User: The target is a U-box domain-containing protein from Bdelloidea: MSSVDIQQYLICPLTLQLFNDPVTAEDGHTYERKAITEWITQHDTSPVTKKFLSINRLTPNCAIKDAVETFERQQAQRNIQSDVSIADANANG
The starting antibody Fv, numbered sequentially along each chain, is: VH: QVQLQQSGPRLVRPSQTLSLTCAISGDSITNFLNLWSWIRQSPSRGLEWLGRTLQVQSWINDYAVSVKSRITVNPDTSRNQFTLQLNSVTPEDTALYYCARENKIGIRGSSIIFAYWGQGTLVTVSS VL: QSALTQPASVSGSPGQSITISCTGTSSDGGRLSSVNWYQQHPDKAPKVLLYEVSKRPSGVSSRFSGSKSGNTASLTISGLQAEDQADYHCSSYPFFLLIVFGGGTKLTVL

Modelled complex:
């Protein structure tokens, strides 16, 4: 299993960044707390399902938080940075 | 090598649906590091991002507020392509339409860039 | 109306420096946090010129530089050359990756 396969579950669908404070909403999806809170002030629907969503109950996702911390510790040891091949895209292809 | 090949009609009548297809080669539409967007360009409005589809755990669509009520972007994993449908078009929808791959750069505090673009399709909406 | 304001045109002579501005609104999701710049020659799709305000992809000349102050980003082209004649577009995502572009700037090299 590649690290890329694990990374998709450690990323907030609203921010596309690694979780810092992951919470699970009533739609069953996990979001960055600040992001889903701000989203609901301007929307009444889930960012993922597009159905009505209340944020009255946001449950911390400690398993994902721990997984992100473990992932970041491993990345700090390897100094891995994802890079898009921008030169290839800009090249005369 | 990643390439995006567009197809679809170049003339659409007002009130009809504009439909375009973007076929992807050299990458998979299900690659969660990439997002699949439609962008249009006109002299009066410049570049205008319309919307995207992406698969992060599940399929997600995001649409620009200006077209949200009329737009659908659909992935087709079996053909490795995605489509734009824009309903109820008017002459103001006349534009050069591009599909593009948005690329996520970095894991924390990253930006998202449009690195790969289709060839463009000039769509005229007139009677 | 673009959420990001750019001058419609800018001109300069070879060897000069020019600056193109990109200004967001301060209130309606106009957070100018990550700014990209694209260069577009006639009949071609845009190409990434700068990302994350000031970062240059491999293959982009150091003559291109970017900065941001407050809600205004700037693209500076030093040592202007004929091939720099193009349209330049800024972009940002003011609200949860909902992307906006500036209106575009036509650069003419005299």

Reply: These binders have never been made or assayed, so every structure and outcome is a prediction.

User: Is the effect of L:Y51W with L:F95I on affinity positive, negative, or null?

Reply: Essentially null, as predicted. Neither the start nor this framework and CDR-L3 variant can be placed reliably on the target. The start remains the running best.

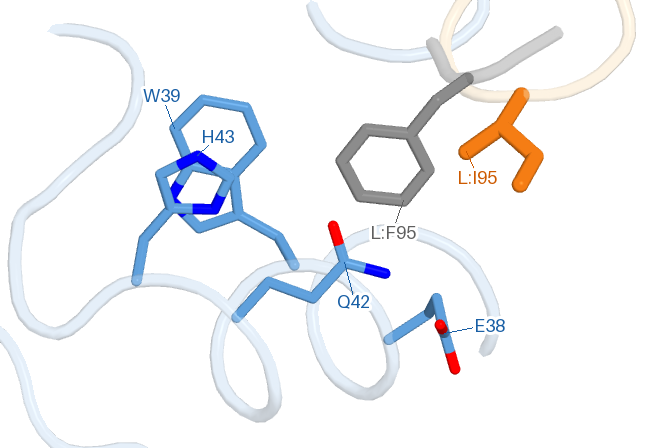
L:F95I is shown with target Glu38, Trp39 and Gln42 (old side chain gray, new orange, target blue). Throughout, dashed lines are the polar contacts of just the one model drawn; the discussion ignores those that don't recur across predictions.

User: Do H:Q57D and L:F96Y reduce affinity?

Reply: Yes, predicted affinity decreases. CDR-H2 gains a negative charge and CDR-L3 a hydroxyl, but the pose is too uncertain to explain the loss.

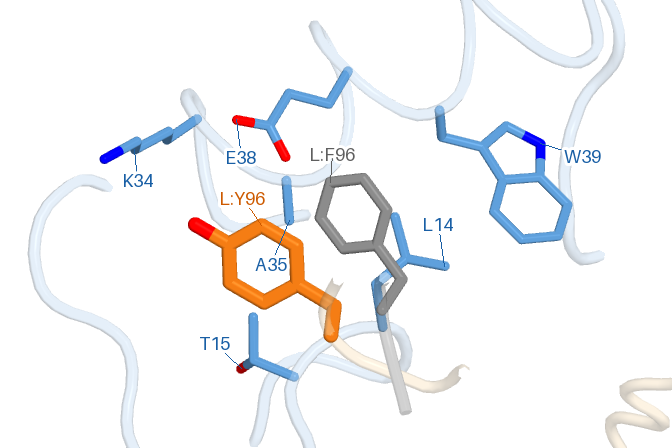
L:F96Y is shown with target Leu14, Glu38 and Trp39.

User: Would the L:F95Y, L:L97G variant bind weaker than the running best, or stronger?

Reply: Probably neither; the predictions are roughly equal. Adding a hydroxyl and removing a side chain in CDR-L3 leaves the placement unresolved.

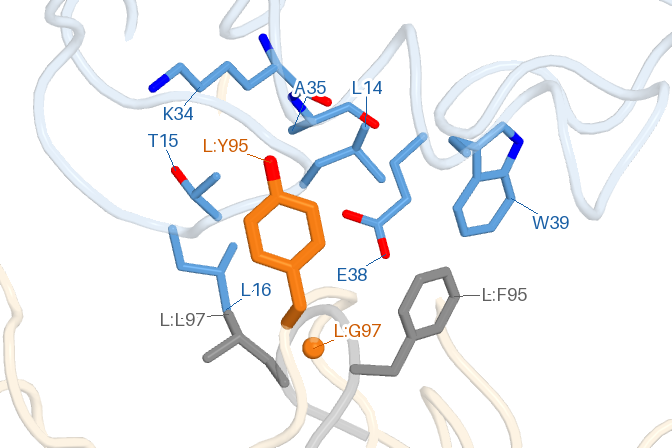
L:F95Y and L:L97G are shown with target Leu16, Glu38 and Trp39.

User: Is binding better after H:Q57L and L:F95W, or not?

Reply: No, it is predicted to be worse. A hydrophobic residue in CDR-H2 and a larger ring in CDR-L3 yield no dependable contacts to interpret.

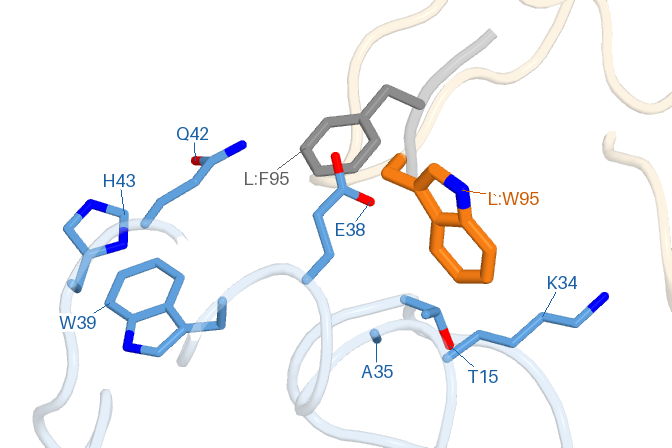
L:F95W is shown with target Glu38, Trp39 and Gln42.

User: If the running best acquires H:R108S and L:L97G, which direction does binding move?

Reply: Downward, by prediction. Both CDR3 loops lose bulk and the heavy one loses a charge, with the pose still unsettled.

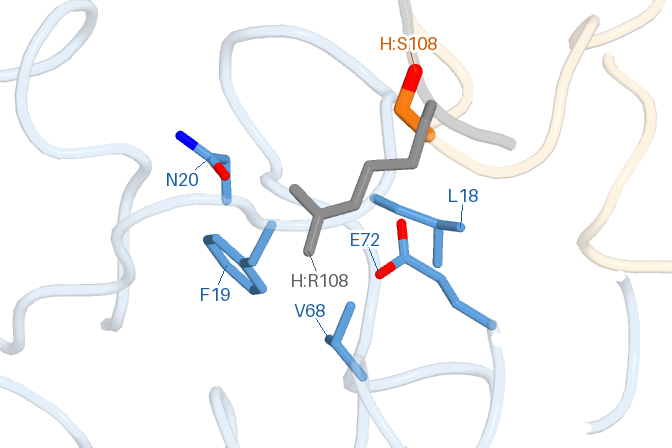
H:R108S is shown with target Leu18, Asn20 and Glu72.

User: Is the binder improved by H:Q57D and L:L97P?

Reply: It appears not; computed binding worsens. Aspartate adds charge and proline restricts the backbone, but no reliable structure shows whether either matters.

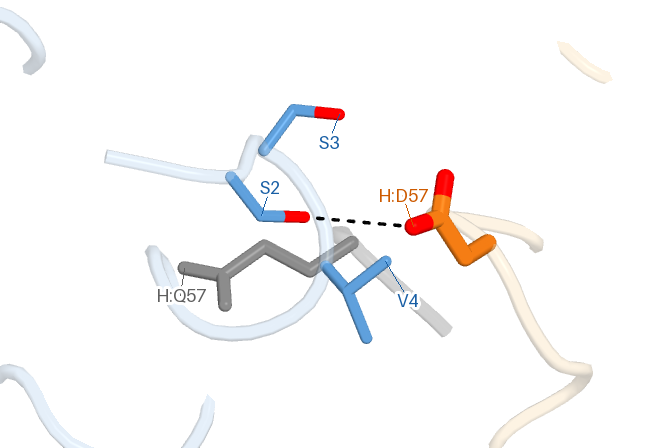
H:Q57D is shown with target Ser2, Ser3 and Val4, the old binder overlaid on the new pose.

User: Is the effect of H:I60L with L:Y51N positive, negative, or null?

Reply: About null in the prediction. One change reshapes a CDR-H2 hydrophobe and the other removes a framework ring. Placement stays uncertain, and the start is still the running best.

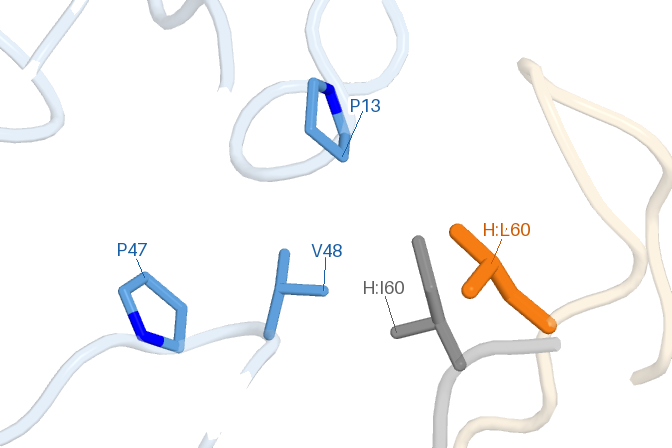
H:I60L is shown with target Pro13, Pro47 and Val48.

User: Do H:I107L and H:S110P reduce affinity?

Reply: No, predicted affinity rises greatly, and both CDR-H3 changes carry forward. A defined pose emerges, with H:Leu107 nestling against target Leu18 and Phe71 and forming a backbone-to-backbone hydrogen bond with Leu18. H:Pro110 only grazes target Gln17. Leucine may suit this hydrophobic patch while proline steadies the loop, but their contributions cannot be separated.

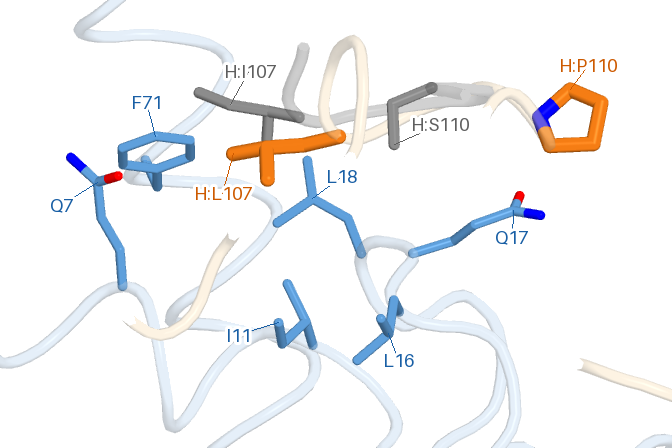
H:I107L and H:S110P are shown with target Gln17, Leu18 and Phe71.

User: Would the H:L107I, H:P110K variant bind weaker or stronger?

Reply: Far weaker, by prediction. H:Ile107 reaches target Gln7, Ile11, Leu18 and Phe71 but lacks the backbone hydrogen bond, while H:Lys110, like proline, just brushes target Gln17. H:Gln57 also loses contacts with target Gln8. Branching next to the backbone, or losing proline's stiffness, may unsettle the loop.

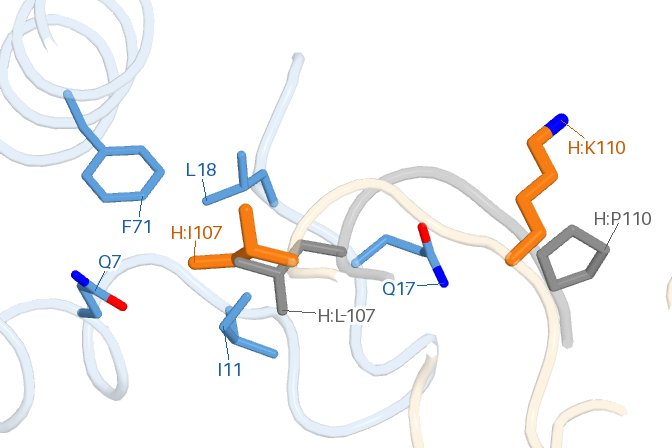
H:L107I and H:P110K are shown with target Gln17, Leu18 and Phe71.

User: Is binding better after H:L35D and H:G106S, or not?

Reply: No, it is modelled as much worse. In CDR-H1, H:Leu35 rests against target Leu16, which aspartate hardly reaches, and a charge probably suits that nonpolar neighbour poorly. Neither H:Gly106 nor H:Ser106 holds a target contact, though serine could alter the loop. H:Gln57 again loses its grip on target Gln8.

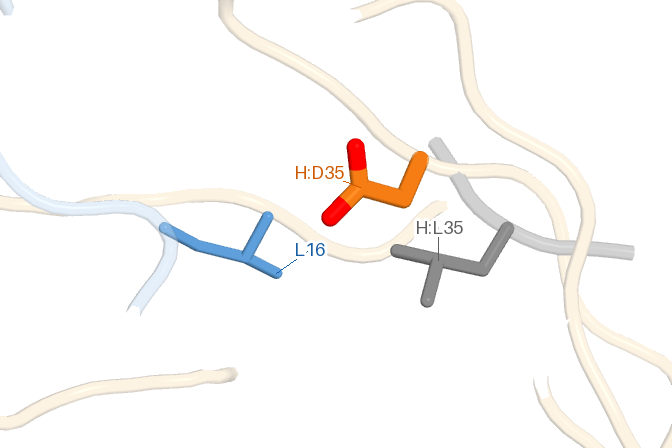
H:L35D is shown with target Leu16.

User: If the running best acquires H:Q57E and H:I60Q, which way does binding move?

Reply: Downward, the prediction says. H:Gln57 hydrogen-bonds with target Gln8 and lies against it and Tyr9, while H:Ile60 meets target Val48. Neither replacement keeps a steady contact. Glutamate cannot donate a side-chain hydrogen bond as glutamine can, and glutamine is a more polar partner for valine, so either change could hurt.

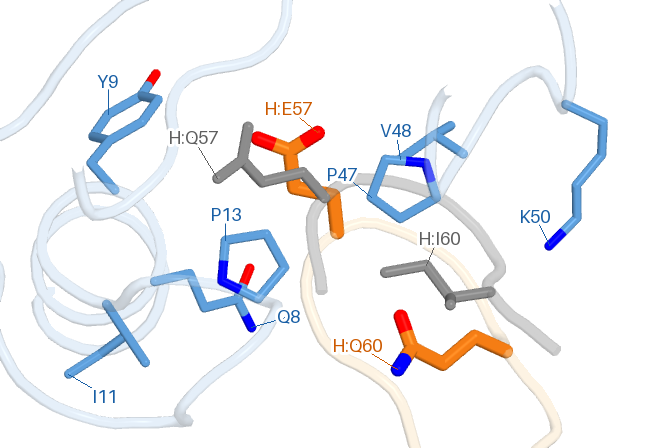
H:Q57E and H:I60Q are shown with target Gln8, Tyr9 and Val48.

User: Is the binder improved by H:V56L and L:F96Y?

Reply: It appears so; predicted binding improves, making this the running best. H:Leu56 keeps valine's contact with target Ile11 and extends to Pro13. L:Tyr96 stays against target Leu14, Ala35, Glu38 and Trp39, gives up Thr15, and adds a hydrogen bond to Glu38. H:Asp62 also gains a salt bridge with target Lys50. Longer reach and the new hydroxyl may both help, although L:F96Y does not rescue the earlier H:Q57D variant.

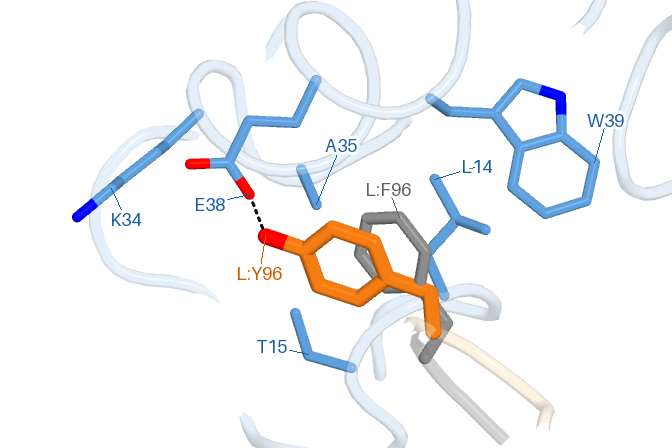
L:F96Y is shown with target Leu14, Ala35, Glu38 and Trp39.

User: Is the effect of H:Q55Y with H:I113Y positive, negative, or null?

Reply: Positive, as computed, and both carry forward. Their own contacts do not explain it: H:Tyr55 only skims target Gln8, where glutamine has no steady contact, and H:Tyr113 loses isoleucine's contact with target Ile86. The benefit may be indirect, since the pose shifts, bringing H:Leu35 onto target Leu16 and giving H:Leu56 and H:Gln57 added contacts with target Gln8.

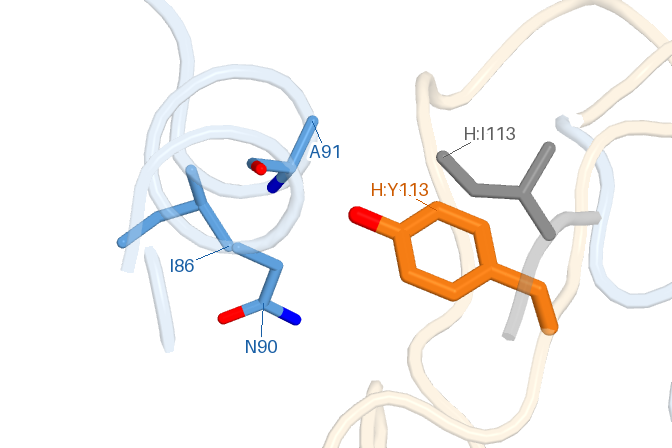
H:I113Y is shown with target Ile86, Asn90 and Ala91.

User: Do H:F32L and L:L97W reduce affinity?

Reply: Yes, modelled affinity falls. H:Leu32 keeps target Gln7 and Gln8 but trades Val4 for Ile11. L:Trp97 abandons leucine's partner, target Leu16, for Leu14, Glu38, Trp39 and His43. Its bulk may disturb its neighbours, as L:Phe95 leaves target Trp39 and L:Tyr96 loses its hydrogen bond. The H:Asp62 salt bridge also disappears.

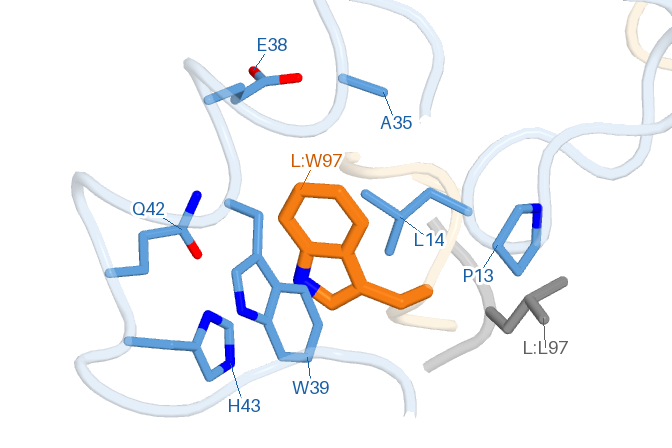
L:L97W is shown with target Leu14, Glu38, Trp39 and His43.

User: Would the H:L107H, L:S58T variant bind weaker or stronger?

Reply: It is expected to bind more weakly. H:Leu107 fits against target Ile11, Leu18 and Phe71, whereas histidine merely brushes Gln17 and Leu18 and loses the backbone hydrogen bond. Neither L:Ser58 nor L:Thr58 engages the target, so a polar ring at a hydrophobic patch is the likelier cause.

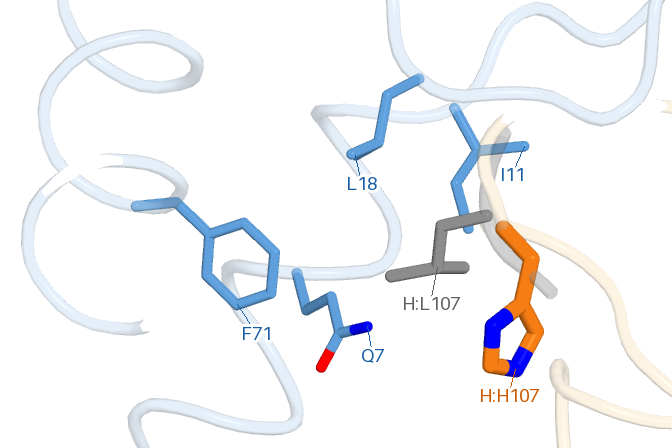
H:L107H is shown with target Ile11, Leu18 and Phe71.

User: Is binding better after H:Y55H and H:L107R, or not?

Reply: No, predicted binding is worse. H:His55 skims target Gln8 just as tyrosine does. H:Arg107 replaces leucine's close fit and backbone bond with glancing contacts to target Leu18, Phe71 and Gln75, suggesting that charge suits this patch poorly. Neighbouring H:Arg108 also loses its hydrogen bond to target Asn20.

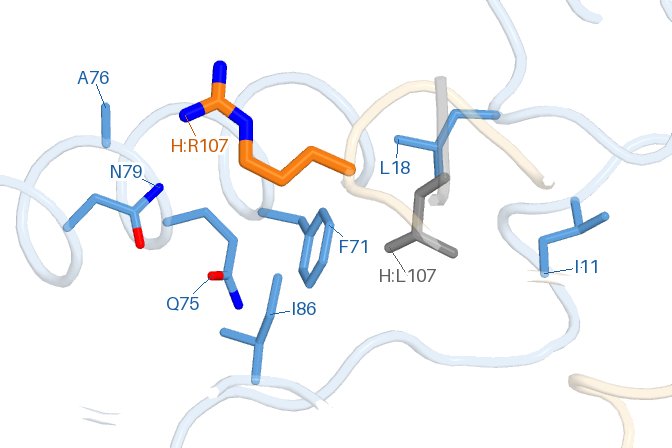
H:L107R is shown with target Leu18, Phe71 and Gln75.

User: If the running best acquires H:L35Y and H:R108V, where does binding move?

Reply: Sharply downward, by prediction. H:Tyr35 keeps leucine's contact with target Leu16. H:Arg108 lies along target Leu18, hydrogen-bonds to its backbone and to Asn20, and forms a salt bridge with Glu72; valine retains only a faint touch on Leu18. Losing that polar network is the probable cause, though tyrosine may contribute.

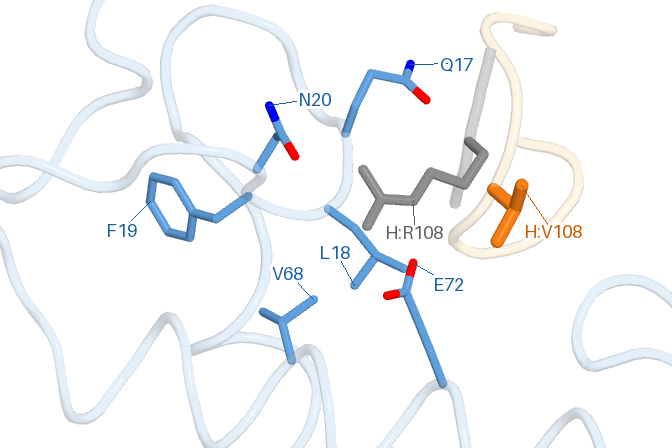
H:R108V is shown with target Leu18, Asn20 and Glu72.

User: Which design is best overall?

Reply: The one carrying H:Q55Y, H:V56L, H:I107L, H:S110P, H:I113Y and L:F96Y, which has a confidently modelled interface and is predicted to bind far better than the start: VH: QVQLQQSGPRLVRPSQTLSLTCAISGDSITNFLNLWSWIRQSPSRGLEWLGRTLYLQSWINDYAVSVKSRITVNPDTSRNQFTLQLNSVTPEDTALYYCARENKIGLRGPSIYFAYWGQGTLVTVSS VL: QSALTQPASVSGSPGQSITISCTGTSSDGGRLSSVNWYQQHPDKAPKVLLYEVSKRPSGVSSRFSGSKSGNTASLTISGLQAEDQADYHCSSYPFYLLIVFGGGTKLTVL

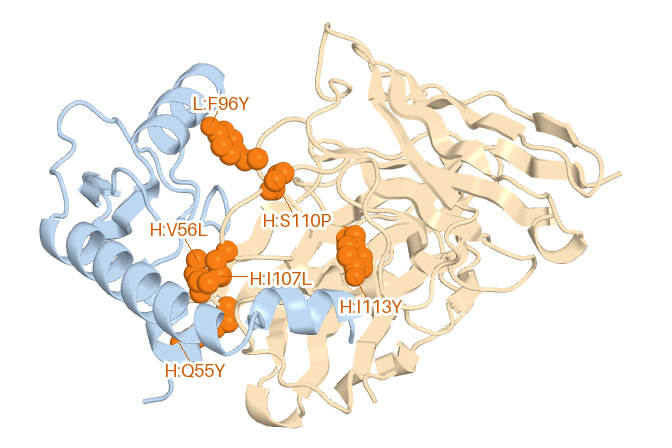
The final complex shows the target in pale blue, the binder in pale orange and side chains differing from the start as orange spheres.

User: What does this target want from a binder?

Reply: In CDR-H3, the predictions favor hydrophobic H:Leu107 against target Ile11, Leu18 and Phe71 with its backbone bond intact, accompanied by H:Pro110, and long, positive H:Arg108 reaching target Asn20 and Glu72.

Around CDR-H2, they favor the neutral amide of H:Gln57 at target Gln8, aliphatic H:Leu56 at target Ile11 and Pro13, H:Ile60 at target Val48, and acidic H:Asp62 opposite target Lys50. Nonpolar H:Leu35 and L:Leu97 cover target Leu16. Aromatic H:Phe32 meets target Val4, Gln7 and Gln8, while L:Phe95 and L:Tyr96 sit on the target helix bearing Glu38.

Since the changes come in pairs, single-residue lessons are inferences. Still, the predictions argue against replacing H:Gln57, shortening H:Arg108, putting polar or charged residues in place of H:Leu35 or H:Leu107, and enlarging L:Leu97 to tryptophan. Touching more of the target is no gain in these models when established hydrogen bonds are lost along the way.